Tuning a minibinder against a bleomycin resistance protein

The target is a bleomycin resistance protein from Actinomycetes: MANEVTIPLLPCASIDEVAEFYVMLGFTVTYRQYRPNAYLSVRREEINLHFFGIPGYEPAESYSSCLIQVEDPRELYEAFALGMRAVYGQVLLTGIPRMTRPRRDGFLFVDPGGNWIRVVPAVREREPSRNGLTRALRNAVTLAGSHGAERQALKILEGALVRETHASEEERESALEFRDELLERLGLHG

The starting design is a 65-residue minibinder: SVENVFEFQGKKYTQTFDKEILKSSASVKQFIVDGIEKAGDDASLLPESLLEQIAEMLIEEYKKQ

Folding the sequences together gives this model.
């Protein structure tokens, strides 16, 4: 039941101009209609975008936007930037269309229809830590770093590893990594 | 009637949909599939969800007339 898909349906003045832009970014045109109304469908992997043409539409006045969650926004940015450099000679930072420089929270581009498309990292689902292995790790790191309490930090961390049976794999991996570091600092090789 | 001029896989199609075809989404979809396949092309490359959207658009456009 968690396989539902949403496809944005966005406005533009020219489906041909929008199609050229998205093909430059590495999308494929899956369907393009001129009559009875202007309609465009483009796809790149699992990113599906549809567009409808409105005669006289002004991109600079658009309020249309969507947010796309992807595993690796930086990787996608680099692919899009490669396309822009190949066609425009540079990544366009202002105007319509344009694309911002990537940041930790992803990037934004504005397509020729004036649509604001924000690309952000997908949030990996993980079980929340109910009992605080991450808190215990933070406490152990603080204790071990503040002045020679490595053995106490190790005891705190090992106790938490036993108690916190519902911690995510990522939380356990981080805790085990620091435990191994503490063992090495203390000369304990298990 | 509604004229549909579209491009699919780099080829241009023109189809005329009369009111008998536009009575249901199912008949519109089949007419599109038949047209693509009669031209010798592979209609299965048109995703079912997109085909449904196209059919709905054609029916809505007819209602505006």
């Amino acid at each position: 039941m968690a396989n539902e898909v949403t496809i944005p349906l966005l406005p533009c003045a020219s489906i041909d101009e929008v199609a050229e832009f998205y093909v430059m970014l590495g999308f494929t045109v899956t369907y393009r209609q001129y009559r009875p109304n202007a309609y465009l469908s483009v796809r790149r992997e699992e990113i599906n975008l549809h567009f409808f043409g409105i005669p006289g539409y002004e991109p600079a006045e658009s309020y249309s936007s969507c947010l796309i969650q992807v595993e690796d926004p930086r990787e996608l940015y680099e692919a899009f930037a490669l396309g822009m450099r190949a066609v425009y000679g540079q990544v366009l930072l202002t105007g319509i269309p344009r694309m911002t420089r990537p940041r930790r929270d992803g990037f934004l581009f504005v397509d020729p229809g004036g649509n604001w498309i924000r690309v952000v990292p997908a949030v990996r689902e993980r079980e929340p830590s109910r009992n605080g292995l991450t808190r215990a790790l933070r406490n152990a790191v603080t204790l071990a770093g503040s002045h020679g309490a490595e053995r106490q930090a190790l005891k705190i961390l090992e106790g938490a590893l036993v108690r916190e049976t519902h911690a995510s794999e990522e939380e356990r991996e981080s805790a085990l990594e620091f435990r191994d570091e503490l063992l090495e600092r203390l000369g304990l090789h298990g | 009637s509604v004229e549909n001029v579209f491009e699919f896989q780099g080829k241009k199609y023109t189809q005329t949909f009369d009111k008998e075809i536009l009575k249901s989404s199912a008949s519109v979809k089949q007419f599109i599939v038949d047209g693509i396949e009669k031209a010798g092309d592979d209609a299965s490359l048109l995703p079912e969800s997109l085909l449904e959207q196209i059919a709905e658009m054609l029916i809505e456009e007819y209602k505006k007339q």

The site is built from target strand residues Thr30 to Arg35 and Tyr39, plus Pro36 and Asn37 in a loop. The binder's first strand pairs with the target's backbone through Val5 and Glu7, while its Glu3 and Glu7 form salt bridges with target Arg35 and Arg32. Its third helix lies across target Tyr31, Pro36 and Tyr39.

All structures and binding effects here are computed rather than measured, so they may be mistaken. Each mutant is made from, and compared with, the best design so far, called the baseline. Replacements are always in the binder.

1. If glutamine 15 changes to leucine, the baseline is predicted to be outperformed as a binder. Neither side chain keeps a steady contact with the target from this spot on the second strand. Elsewhere, binder Asn4 gains hydrogen bonds to target Gln33 and the backbone of Arg35. Leucine may help indirectly by settling the binder's sheet, and it joins the baseline.

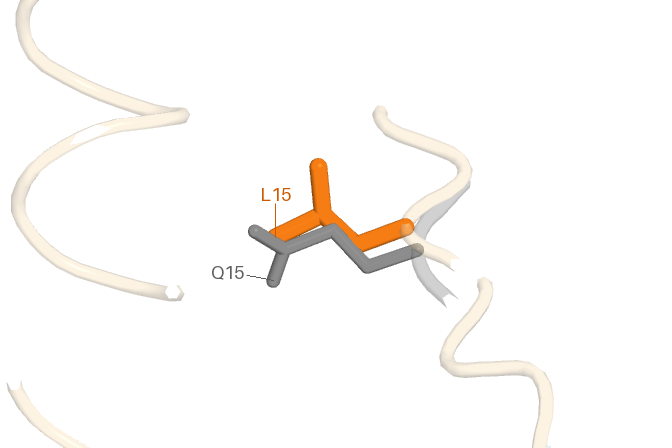
Glutamine 15 to leucine, with the old side chain gray and the new one orange; target residues, blue in these close-ups, are too distant to appear here. In every panel, a dashed line is a polar contact in that particular model; a bond that most other predictions lack is treated as absent in the text.

2. The glutamine 53 to isoleucine mutant shows poorer predicted binding. Gln53, on the third helix, only grazes target Tyr39, whereas isoleucine packs against the ring. That closer contact does not explain the loss, though a β-branched side chain may sit less comfortably in a helix. Glutamine stays.

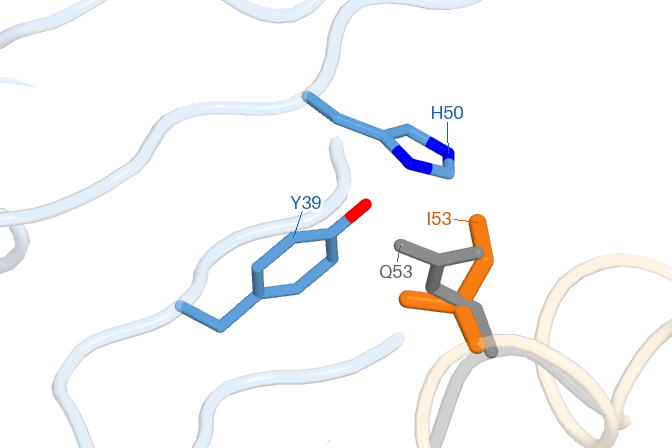
Glutamine 53 to isoleucine, with target Tyr39 and His50.

3. Changing threonine 16 to asparagine hurts computed binding. This second-strand position has no lasting target contact either way, and the mutant even adds packing elsewhere, with binder Val2 on target Pro36 and binder Leu50 on target Ser41. The cost may lie within the fold, since threonine generally suits a strand better than asparagine. The baseline is unchanged.

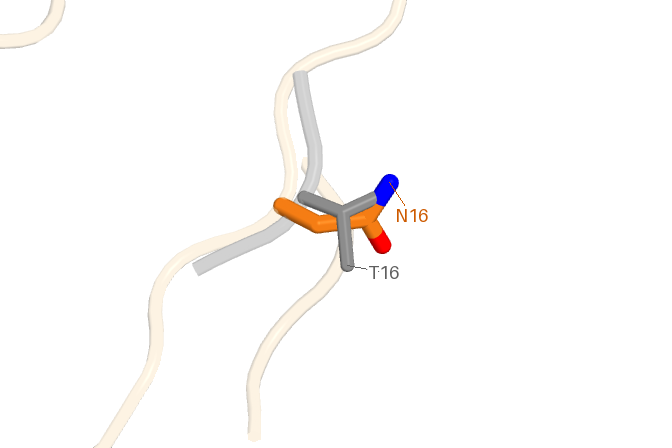
Threonine 16 to asparagine, with no target residue near enough to draw.

4. Carrying asparagine 4 to leucine, the binder forms a stronger predicted interaction than the baseline does. Asn4, in the first strand, hydrogen bonds to target Gln33 and the backbone of Arg35. Leucine gives up those bonds and packs against Gln33. Polar groups must shed water to pair up, so covering this patch with a nonpolar side chain may be the better trade. Leu4 is carried forward.

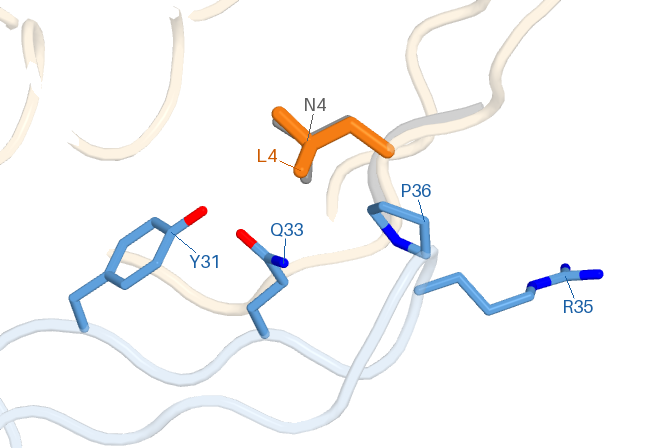
Asparagine 4 to leucine, with target Tyr31, Gln33, Arg35 and Pro36.

5. The predicted result for leucine 4 to glutamate is a large loss of binding. Leucine rests on target Gln33, but the glutamate mutant cannot be placed on the target with confidence, so its contacts are unknown. A plausible reading is that this spot tolerates neutral asparagine but makes a negative charge costly to bury, even with target Arg35 nearby. Leucine remains.

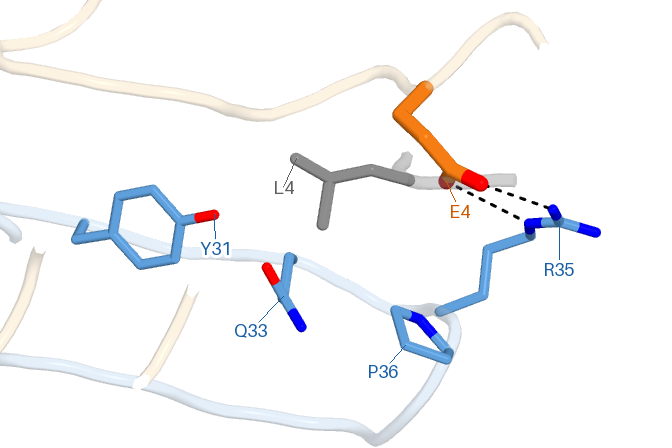
Leucine 4 to glutamate, with target Tyr31, Gln33, Arg35 and Pro36.

6. Given leucine 46 to methionine, the mutant is expected to roughly equal the baseline in binding. From a binder loop, both side chains pack against target Tyr31. Methionine is similarly nonpolar and has ample reach, which probably lets it do the same job. The baseline keeps Leu46.

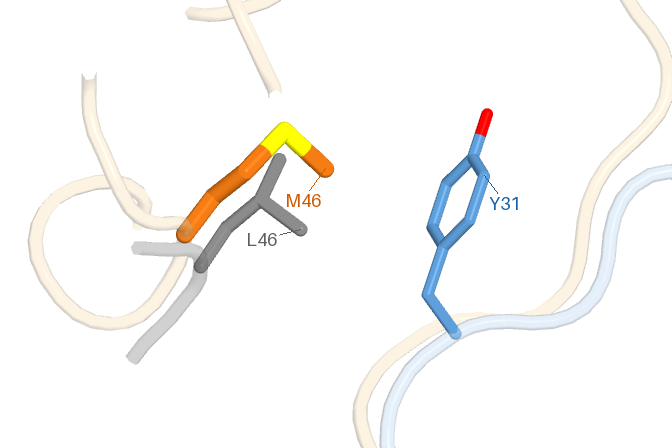
Leucine 46 to methionine, with target Tyr31.

7. If leucine 4 to lysine, phenylalanine 8 to alanine and glutamine 53 to methionine go ahead together, the baseline is predicted to be much the better binder. Lys4 swaps packing on target Gln33 for hydrogen bonds to it and to the Arg35 backbone. Ala8 brushes target Thr30, as Phe8 does, and also Tyr31. Met53 packs on target Tyr39, to which Gln53 hydrogen bonds in the current baseline.

Binder Gln9 gains a backbone bond with target Thr30, but binder Val5 loses its backbone bonds with Tyr34 and Arg35, and Glu3 loses its salt bridge. The strand seems to peel away at that end, perhaps because lysine brings positive charge near Arg35. No single replacement can be blamed, and none is kept.

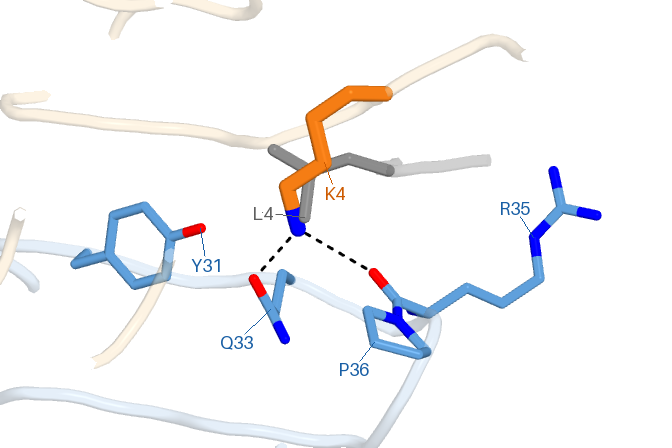
Leucine 4 to lysine, with target Tyr31, Gln33, Arg35 and Pro36.

8. The glutamate 7 to glutamine mutant shows weaker modelled binding. Glutamine preserves the backbone hydrogen bond with target Arg32 and packs on Tyr34, but cannot form the salt bridge with Arg32. Because the side chains are nearly the same shape, the missing charge is the likely cause. Glu7 stays.

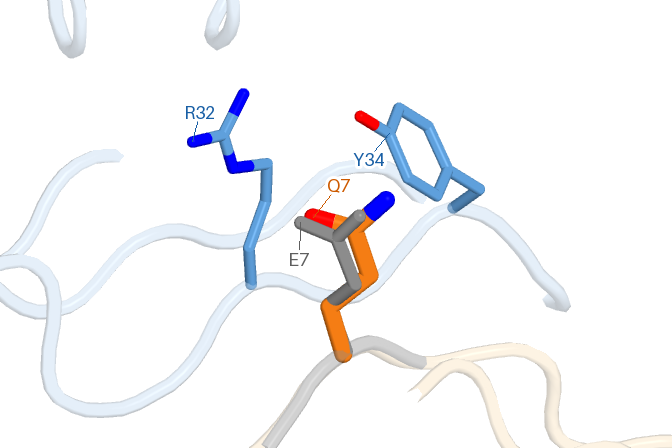
Glutamate 7 to glutamine, with target Arg32 and Tyr34.

9. Replacing leucine 46 with valine hurts predicted binding badly. Leucine packs on target Tyr31, while the shorter valine makes no steady target contact. Taken with the methionine mutant, this suggests that the loop needs a nonpolar side chain long enough to reach the ring. Leucine is retained.

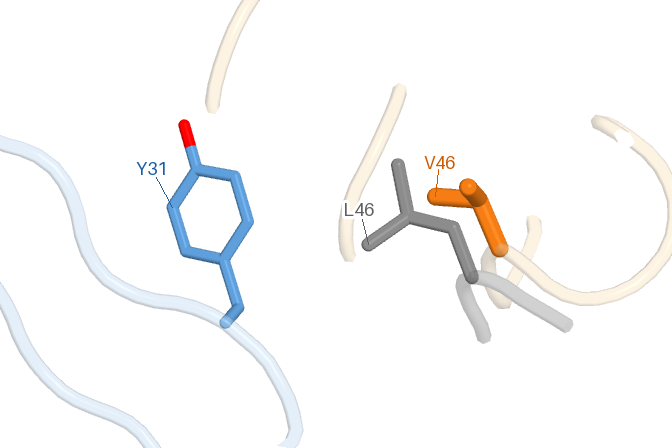
Leucine 46 to valine, with target Tyr31.

10. With isoleucine 54 changed to valine, the binder forms a modelled interaction that about matches the baseline's. Both residues pack on target Tyr31 from the third helix. Unlike the loop position, this one appears close enough to the ring to spare a carbon. The baseline keeps Ile54.

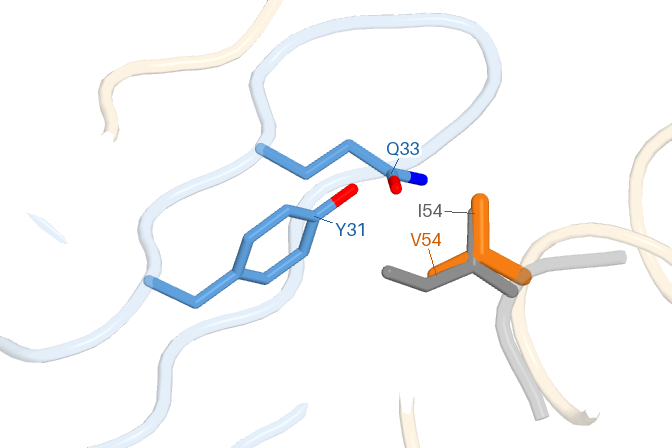
Isoleucine 54 to valine, with target Tyr31 and Gln33.

11. The prediction for aspartate 41 to asparagine, glutamine 53 to isoleucine and tyrosine 62 to leucine together is a gain in binding. Binder positions 41, in a loop, and 62, on the third helix, have no steady target contact before or after. Ile53 gives up glutamine's hydrogen bond to target Tyr39 and meets that residue only lightly.

These contacts do not account for the gain. Ile53 alone is unfavorable on the earlier baseline of mutant 2, so its companions may compensate, or its setting may have changed. All three enter the baseline, with the credit unassigned.

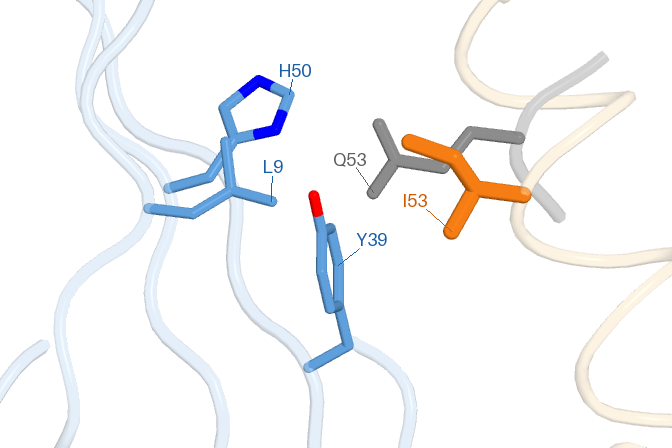
Glutamine 53 to isoleucine, with target Leu9, Tyr39 and His50.

12. Given glutamate 60 to glutamine, binding is expected to stay about level with the baseline. Neither residue engages the target steadily from this position on the third helix. The same replacement is costly at position 7, probably because the charge there has a target partner. Glu60 is left in place.

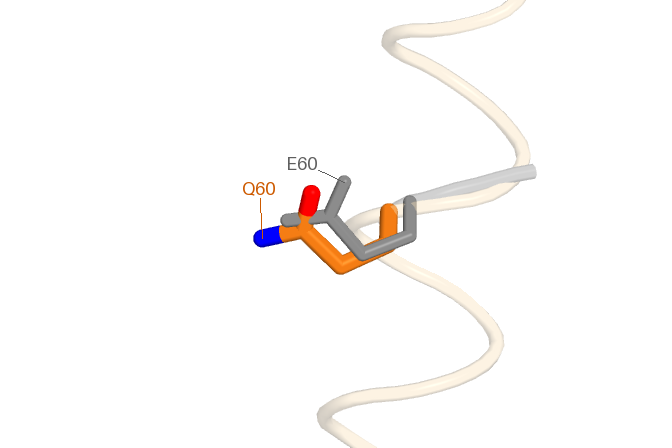
Glutamate 60 to glutamine, with no target residue close enough to show.

13. If valine 5 becomes threonine, the baseline is predicted to remain the better binder. Threonine keeps the backbone bonds with target Tyr34 and Arg35, still packs on Arg35 and adds a hydrogen bond to its backbone. However, it loses valine's packing on Tyr34. As at position 4, nonpolar contact seems worth more than an extra hydrogen bond, and Val5 stays.

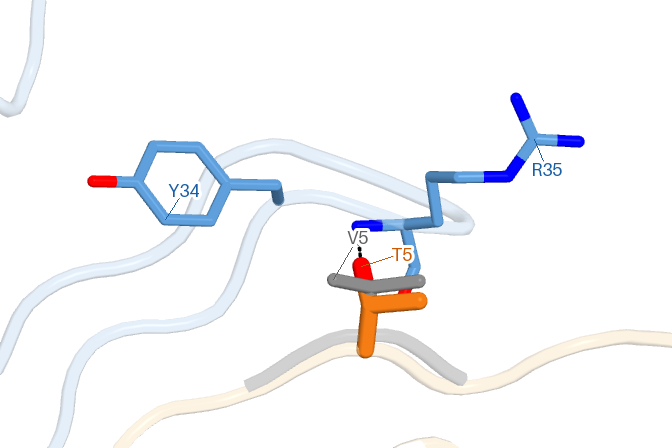
Valine 5 to threonine, with target Tyr34 and Arg35.

14. The mutant combining leucine 4 to glycine, glutamate 7 to tyrosine and leucine 46 to tyrosine shows far poorer predicted binding. It has no reliable modelled position on the target. The original residues provide packing on target Gln33, the salt bridge with Arg32 along with contact to Tyr34, and packing on Tyr31, respectively. Glycine may loosen the strand, Tyr7 lacks the charge and Tyr46 may be too bulky, but these effects cannot be separated. The baseline stands.

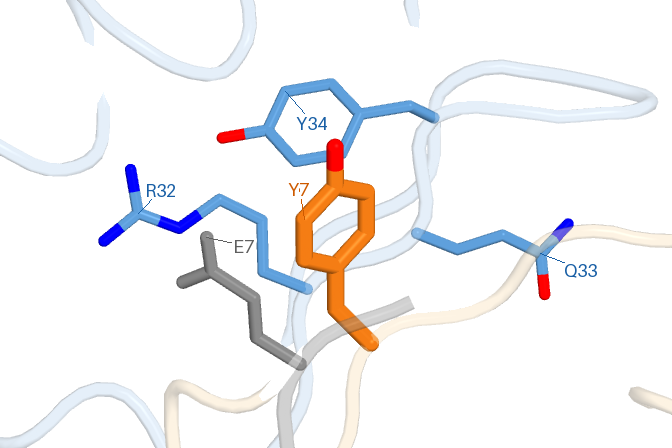
Glutamate 7 to tyrosine, with the mutant laid onto the baseline's pose beside target Arg32, Gln33 and Tyr34.

15. Making valine 5 to aspartate, phenylalanine 6 to arginine and phenylalanine 8 to asparagine at once severely hurts computed binding. In the baseline, Val5 pairs with and packs on target Tyr34 and Arg35, Phe6 lies on Tyr31 and Gln33, and Phe8 rests on Tyr31. The mutant yields no trustworthy arrangement with the target. Turning so much of the strand polar probably removes its packing surface and may disturb the fold, though the individual costs are unknown. None is adopted.

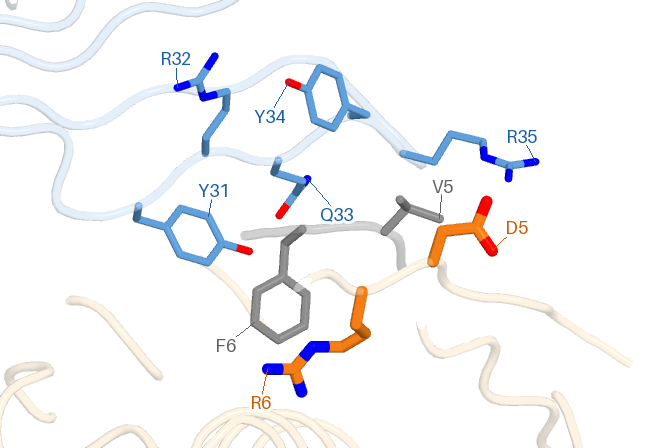
Valine 5 to aspartate and phenylalanine 6 to arginine, with the mutant overlaid on the baseline's pose beside target Tyr31 through Arg35.

16. Carrying isoleucine 53 to valine, methionine 57 to asparagine and leucine 58 to tryptophan, the binder is predicted to bind far more weakly than the baseline. Val53 packs on target Tyr39, which Ile53 only skims, and Trp58 keeps leucine's contact with target Pro36. Asn57, though, hardly reaches target Asn37 and Tyr39, where methionine packs, and binder Leu50 shifts from target Tyr39 to Ser41. Losing methionine's cover or accommodating tryptophan's bulk could unseat the helix, but neither is tested alone. The baseline is kept.

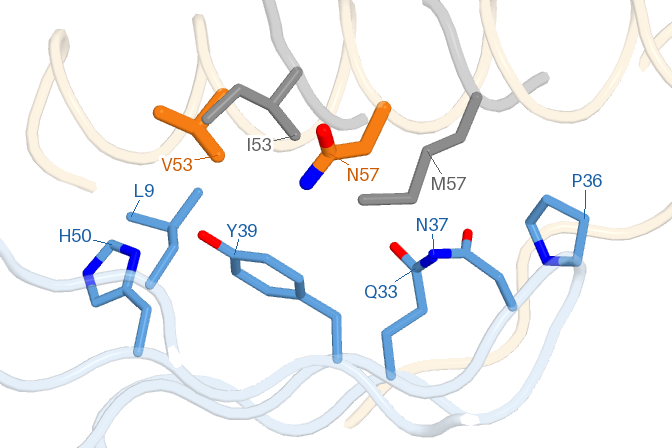
Methionine 57 to asparagine and isoleucine 53 to valine, with nearby target residues including Pro36, Asn37 and Tyr39.

The best design overall is mutant 11, which differs from the start by Leu4, Leu15, Asn41, Ile53 and Leu62. It is predicted to bind far better than the starting design, and its interface is modelled with confidence.

Its sequence is: SVELVFEFQGKKYTLTFDKEILKSSASVKQFIVDGIEKAGNDASLLPESLLEIIAEMLIEELKKQ

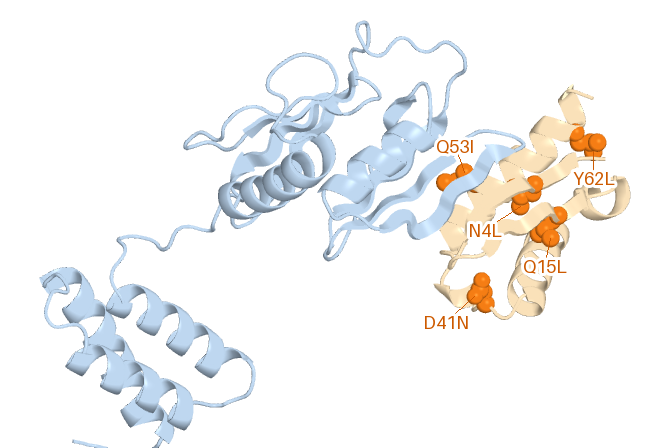
The final complex, with the target pale blue, the binder pale orange and the side chains that differ from the start as orange spheres.

For this target, the predictions favor a binder strand that pairs with the backbone at Arg32, Tyr34 and Arg35 and presents mostly nonpolar side chains. Binder Leu4 covers target Gln33, Val5 packs on Tyr34 and Arg35, and Phe6 and Phe8 meet Tyr31. Negative charge is favored at binder position 7, opposite target Arg32, and binder Glu3 makes a similar pairing with Arg35, although it is never varied.

Target Tyr31 is the hub of the packing. The predictions favor leucine or methionine at binder position 46 to reach it, and accept isoleucine or valine at 54. Binder Leu50, Met57, Leu58 and Glu61 extend the cover over target Tyr39, Asn37 and Pro36, though their separate contributions are unresolved. Away from the interface, Leu15 and Thr16 are preferred.

The predictions argue against glutamate at binder position 4, threonine at 5, losing the charge at 7 and shortening the side chain at 46. They also caution against trading the strand's nonpolar packing for extra hydrogen bonds.